# Designing a minibinder against lysozyme

Target, a lysozyme from Enterobacterales: MTEAIQKEYTKKECDVLLDKTLYKYTIVLNNLPVMPVSTTVGFLDFAYNAGINAANNSTVKKRLAEGNYVQASKAVLQWRYVSQKKPDYSKGRWEHRNGKYYYDCSQYHQGKPNKLCYGLYTRRLMESELLAGTMTNKEEIQSYIHRFGK

Starting binder, 92 residues: QDIDFSDAELRRMLRRLKREIKRLYDEVKREAENSGNPDSERKAEFLEELLVLLEIAEGIKRKANKKGTGPRLDLVIILVVAAEFSFRKLRQ

This is the structural model for those sequences.
């Protein structure tokens, strides 16, 4: 089947397969311009991790649609909180808002991070670096893979 | 993780996307070399970045198959989707 890639229907068949892969991300990528490659990777990682609906409605996407990659990189860091109905003050500080308690996963308490959610924060840091689009694409992608694999 | 792909499907998608991008890259690179047009040069550089992205995805997939870890497959898909989106935008 290697020769089939030269035929028009083979290209269409490949596009159909790729469309199935892209289907769940079509909403989140809608109305975004061409962006630096690292910015696109960072946003897709955010959408995968935080959820497609959350990412589609996010300030991160709003800044990307404006072409403001630096502000998008800052906005993704706001997604470092987890929430629950009751605080656990043995883990540190909680902010009460609208009937829920929010925990900043970047914080250290008694010299230690919260092991259950610090990984959320480090993932936002990698996404932020990718979104900014300021490194070479090769180095940024390789750095992302290295950090994600840990 | 709700990613539900066969290994063969993902490999086919990577290979076909890489071939399509390489084909356009070769065409645009020849145009840039023949004309010196800076727009063609920038387009070729962008396409090369997409090819690098897919090479990284292939490498991650090979490592994930050896270890059998699921988290690396979602990274492969993220890279493939990024390359496909960027490639489609470039062609518009």
């Amino acid at each position: 089947m290697t020769e089939a890639i030269q035929k028009e229907y083979t290209k269409k068949e490949c596009d159909v397969l790729l469309d199935k892969t892209l289907y769940k991300y079509t909403i989140v990528l809608n109305n975004l311009p061409v962006m630096p490659v690292s910015t696109t990777v960072g946003f897709l990682d955010f959408a995968y991790n935080a959820g497609i609906n959350a990412a589609n409605n996010s300030t991160v996407k709003k800044r990307l649609a404006e072409g403001n990659y630096v502000q998008a990189s800052k906005a993704v860091l706001q997604w470092r909180y987890v929430s629950q109905k009751k605080p656990d003050y043995s883990k540190g500080r909680w902010e009460h808002r609208n009937g829920k308690y929010y925990y900043d996963c970047s914080q250290y308490h008694q010299g230690k991070p919260n092991k259950l959610c610090y990984g959320l924060y480090t993932r936002r840091l990698m996404e932020s670096e990718l979104l900014a689009g300021t490194m070479t694409n090769k180095e940024e992608i390789q750095s992302y893979i290295h950090r994600f694999g840990k | 993780q709700d990613i539900d792909f066969s290994d063969a499907e993902l490999r086919r998608m990577l290979r076909r996307l890489k071939r399509e991008i390489k084909r356009l890259y070769d065409e645009v690179k020849r145009e840039a070399e023949n004309s010196g047009n800076p727009d063609s040069e920038r387009k070729a550089e962008f396409l090369e970045e997409l090819l690098v992205l897919l090479e990284i995805a292939e490498g991650i997939k090979r490592k994930a198959n050896k270890k059998g870890t699921g988290p690396r497959l979602d990274l492969v898909i993220i890279l493939v989707v990024a390359a496909e989106f960027s490639f489609r935008k470039l062609r518009q």

The site is mostly helical. Its hydrophobic surface includes the target's L18, L22, V37, V41, L44 and I145, bordered by charged residues and a loop around L32 and V34. Every structure and binding effect described here comes from prediction, not experiment.

Each variant is built from, and compared with, the template, meaning the best design so far. Mutations are always in the binder, and the residues they touch are the target's.

## The edges of the site

Problem: A variant changes E to T at position 20, R to N at 72 and D to F at 74. E20 lies near the like-charged D15, R72 hydrogen-bonds to G149's backbone, and D74 touches Y48. Is this a gain or a loss for binding, in your view?

Solution: Seemingly a large predicted loss. No reliable bound structure emerges, so contacts cannot explain it. The template stays.

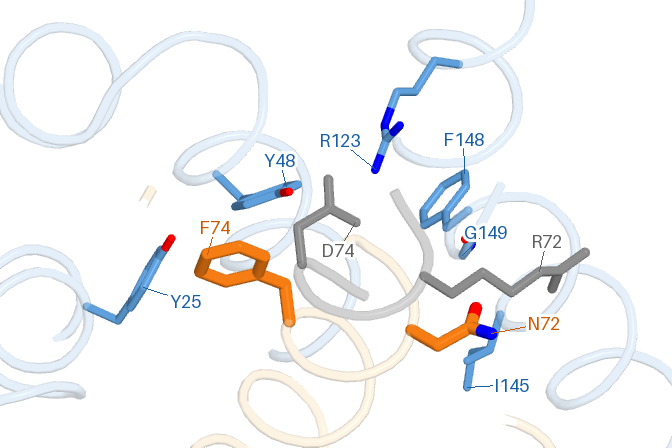
R to N at 72 and D to F at 74 near target Y48, R123 and G149, with old side chains gray, new ones orange and target residues blue. In every panel, a dashed line is a polar contact in that particular model; the description keeps to bonds found in a majority of the models.

Problem: M13 rests on L17 and L18, and R88 forms a salt bridge with D19. Would M to Q at position 13 with R to I at 88 be a gain or a loss?

Solution: A predicted loss. Q13 only grazes L18, and I88 has no lasting partner. Giving up both hydrophobic packing and a charge pair probably accounts for it.

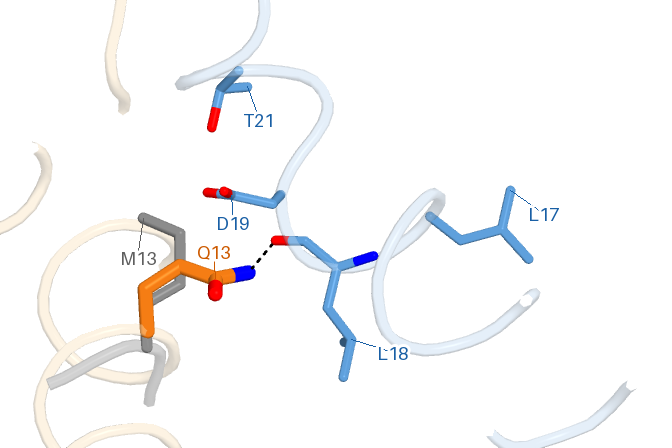
M to Q at 13 beside target L17, L18 and T21.

Problem: Q1 brushes Y48, R19 has no lasting contact, and R91 sits near the positive K11. What happens with Q to E at position 1, R to I at 19 and R to H at 91?

Solution: Predicted binding weakens. None of the new residues holds the target, while binder F46 loses V34 and binder L75 loses I145. The cause is unclear.

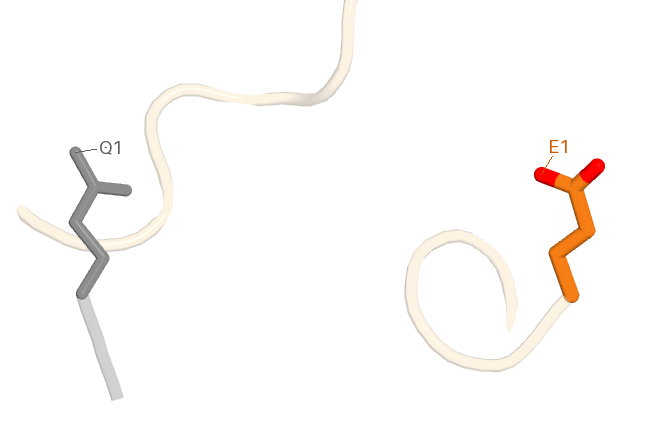
Q to E at 1, with the old binder overlaid on the new pose and no target residue close enough to draw.

## Helices 2 and 3

Problem: E49 touches V37, V81 sits against L22, Y25 and L44, and A82 meets T40 and V41. Is E to L at position 49, with V to T at 81 and A to V at 82, favourable?

Solution: No, it is predicted to be strongly unfavourable, and its placement is uncertain. A hydroxyl in a hydrophobic patch, or crowding at 82, could be responsible.

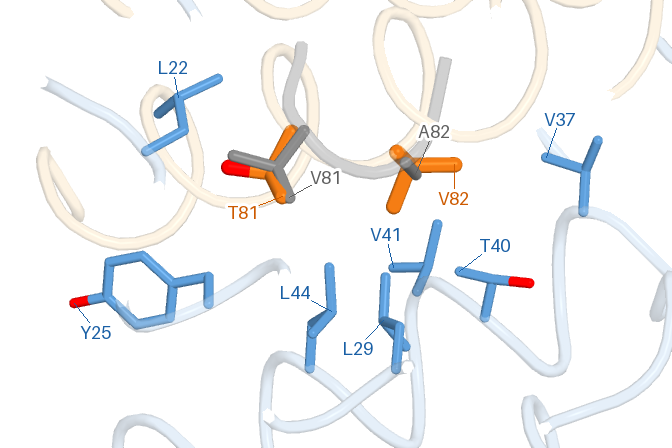
V to T at 81 and A to V at 82 near target L22, Y25, V41 and L44.

Problem: I3 and D74 touch Y48, while F46 covers V34 and V37. Do you expect a gain or a loss from I to M at position 3, F to S at 46 and D to Y at 74?

Solution: Seemingly a loss, by prediction. M3 and Y74 keep Y48, and Y74 hydrogen-bonds to D45 and R123. However, S46 loses its hold and binder L53, L75 and I78 shed contacts, which may outweigh those bonds.

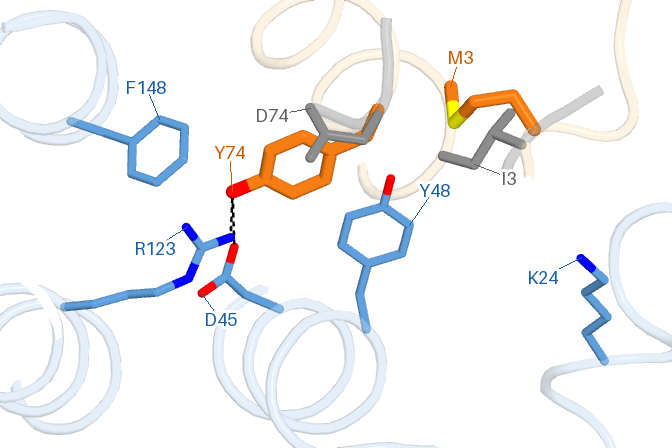
D to Y at 74 and I to M at 3 near target D45, Y48 and R123.

Problem: E49 touches V37, I56 meets I141, Q142 and I145, and V81 contacts L22, Y25 and L44. Would E to D at position 49, I to L at 56 and V to L at 81 help or hurt?

Solution: A large loss is predicted. D49 merely skims T136, L56 loses I141, and L81 trades L44 for T21. Side-chain shape may matter here even when chemistry is conserved.

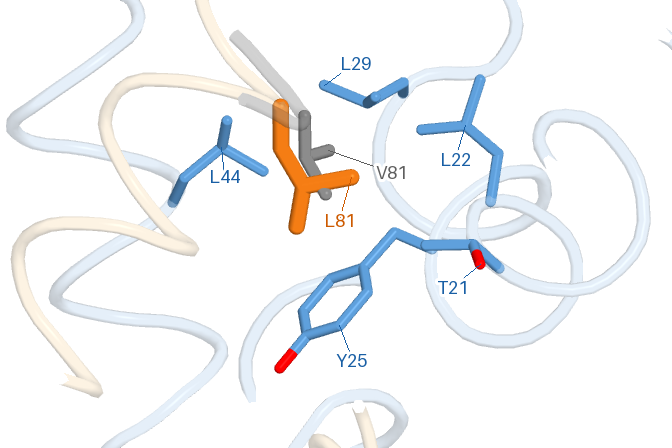
V to L at 81 among target T21, L22, Y25 and L44.

## The flanks of the interface

Problem: R19 lacks a lasting partner, and R91 lies near K11. What happens if we go with R to V at position 19 and R to W at 91?

Solution: Predicted binding gets much weaker. With no dependable model of the complex, the reason stays open.

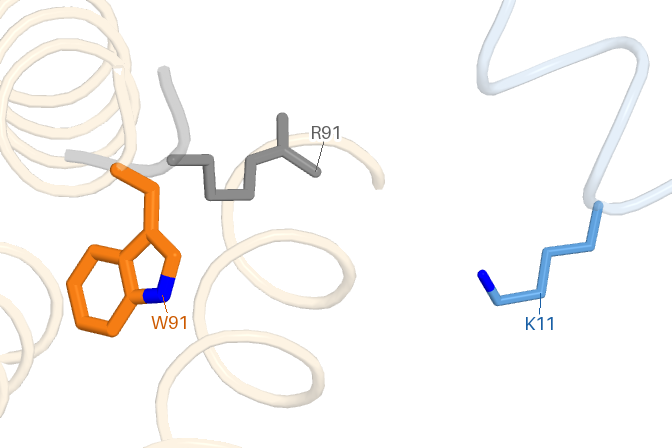
R to W at 91 near target K11.

Problem: Is R to V at position 19 favourable when paired with F to I at 46? R19 holds nothing on the target, whereas F46 lies on V34 and V37.

Solution: No, the prediction is unfavourable. V19 finds no partner, I46 scarcely reaches V37, and binder L75 loses I145. Isoleucine may cover too little surface, although position 19 could contribute.

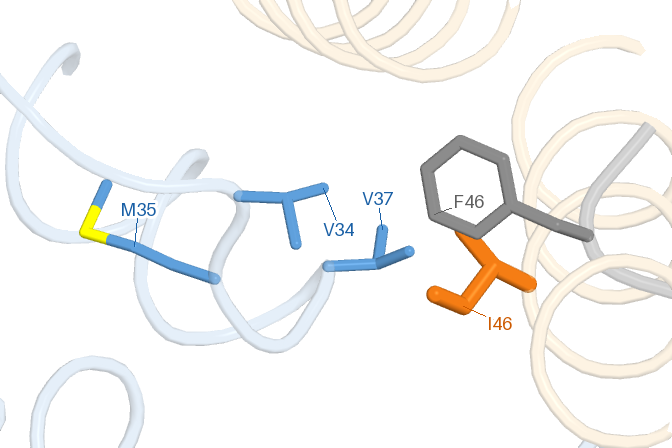
F to I at 46 beside target V34, M35 and V37.

Problem: F85 nestles against L29, L32 and T40, and S86 grazes T40. Would you call F to V at position 85 with S to T at 86 a gain or a loss?

Solution: Seemingly a predicted loss. V85 keeps only L29, and T86 still grazes T40. Binder A82 loses V41, though binder E55 gains a salt bridge with K138. Valine probably underfills the pocket.

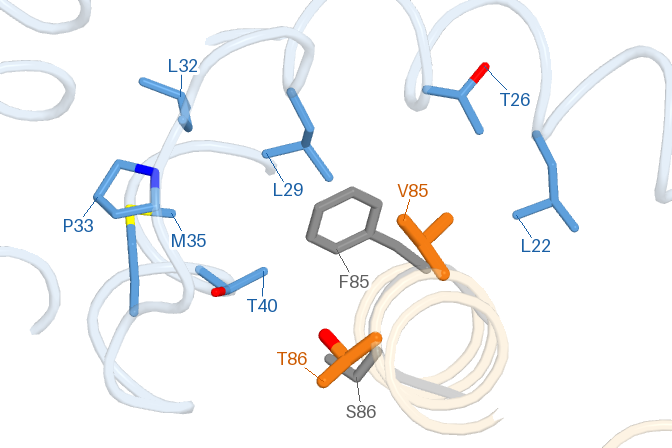
F to V at 85 and S to T at 86 near target L29, L32 and T40.

Problem: R16 touches C14, and F85 meets L29, L32 and T40. Would R to Y at position 16 with F to W at 85 be a gain or a loss?

Solution: A large predicted gain, and this becomes the template. Y16 lies against K11, C14 and L18 and hydrogen-bonds to D15. W85 keeps the old contacts and adds M35. Both rings plausibly bury more surface, but their shares cannot be separated.

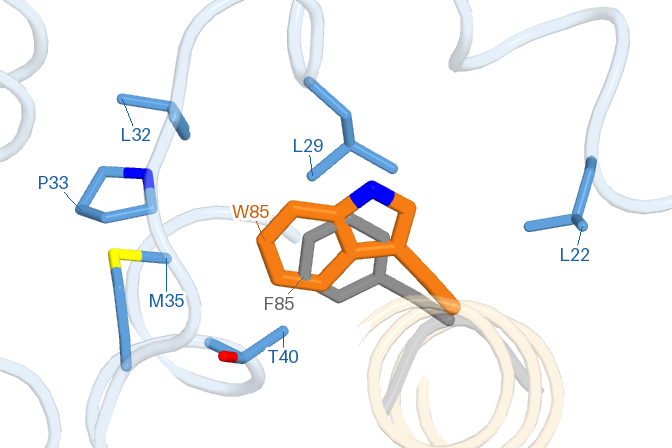
F to W at 85 among target L29, L32, M35 and T40.

## The central helical face

Problem: In the template, E9 touches L17, I60 has no lasting contact, and V81 meets T21, L22, Y25 and L44. What follows from E to Q at position 9, I to Y at 60 and V to M at 81?

Solution: Predicted binding falls sharply. Q9 keeps L17 and Y60 reaches I145, but M81 loses T21, and binder D2 loses its salt bridge with K24. The bulkier residues may shift the binder.

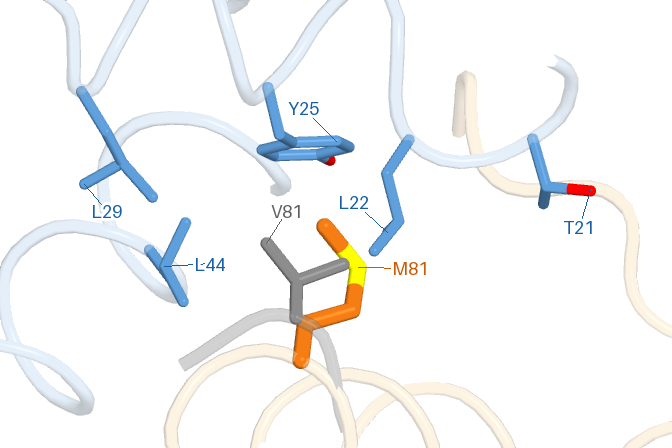
V to M at 81 near target T21, L22, Y25 and L44.

Problem: E9 rests on L17, and L79 on V41 and I145. Could you say whether E to G at position 9 with L to T at 79 is favourable?

Solution: No, it is predicted to be very unfavourable, with no convincing bound arrangement. Glycine may destabilise helix 1, and threonine offers less hydrophobic surface than leucine.

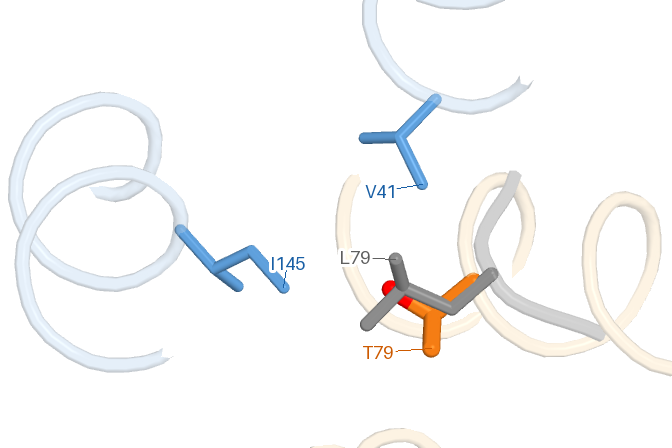
L to T at 79 beside target V41 and I145.

Problem: L53 touches V37 and V41, I56 touches Q142 and I145, and W85 contacts L29, L32, M35 and T40. Is L to I at position 53, I to V at 56 and W to F at 85 a gain or a loss?

Solution: Seemingly a large loss in predicted binding. V56 keeps its partners, but I53 loses V41, and F85 loses L32 and M35. Thinner packing is the likely cause.

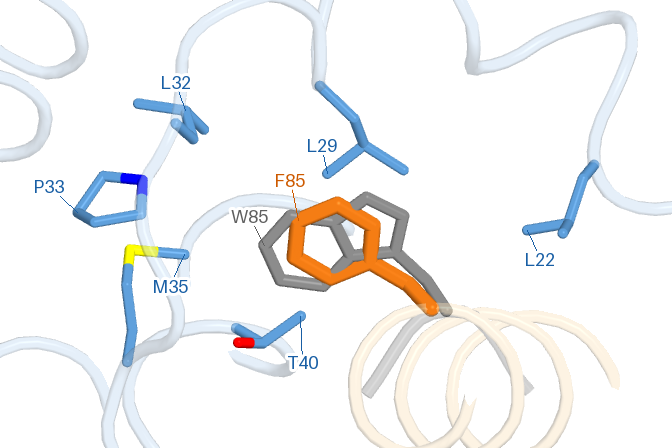
W to F at 85 near target L29, L32, M35 and T40.

Problem: V81 meets T21, L22, Y25 and L44, and E84 touches L18 and L22. K89 contacts P33 and V34 and hydrogen-bonds to L32's backbone. Would V to I at position 81, E to D at 84 and K to L at 89 help or hurt?

Solution: A large loss is predicted. I81 and D84 both lose L22, and L89 keeps only V34. Leucine's side chain cannot donate a hydrogen bond, which may loosen the grip on the loop.

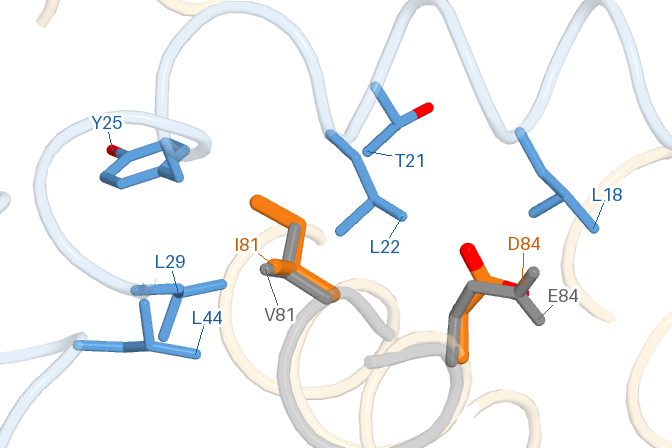
V to I at 81 and E to D at 84 near target L18, L22 and Y25.

Problem: E49 touches V37, E84 touches L18 and L22, and R91 now has no lasting partner. What happens with E to Q at position 49, E to N at 84 and R to K at 91?

Solution: Predicted binding improves, and this becomes the template. Q49 adds I141, N84 keeps only L22, and K91 remains free. Binder D4 replaces D2 in pairing with K24. Neutral amides may suit these hydrophobic neighbours better than acids, though no mutation is tested alone.

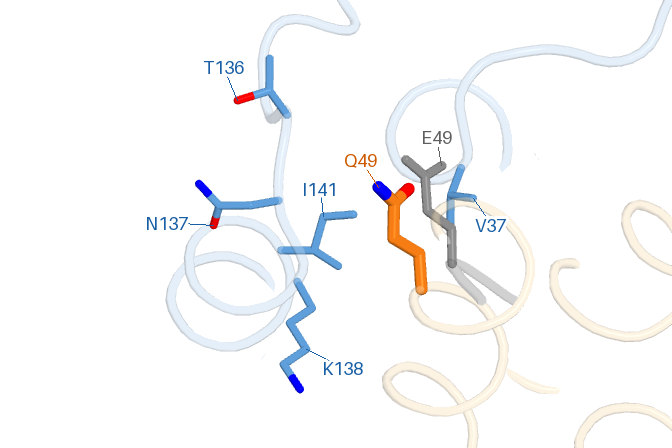
E to Q at 49 near target V37, K138 and I141.

## The whole interface

The best design carries Y16, Q49, N84, W85 and K91, and is confidently modelled with much better predicted binding than the start.

Final binder: QDIDFSDAELRRMLRYLKREIKRLYDEVKREAENSGNPDSERKAEFLEQLLVLLEIAEGIKRKANKKGTGPRLDLVIILVVAANWSFRKLKQ

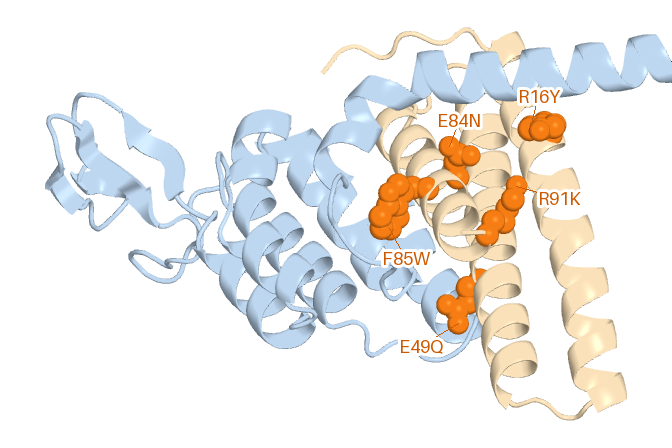
The final complex, with target pale blue, binder pale orange and side chains that differ from the start as orange spheres.

The predictions favour a hydrophobic face built from binder M13, F46, L53, I56, I78, L79, V81 and A82. They favour large aromatics at binder positions 16 and 85, with tyrosine beside target C14 and D15 and tryptophan against target L29, L32 and M35. Neutral amides appear to suit 49 and 84. At the edges, binder R88 pairs with target D15 and D19, and binder K89 bonds to the backbone of target L32.

The predictions argue against shrinking binder positions 46 or 85, making 13 or 79 polar, and replacing binder V81 or R19. Because every variant combines mutations, each of these preferences remains an inference.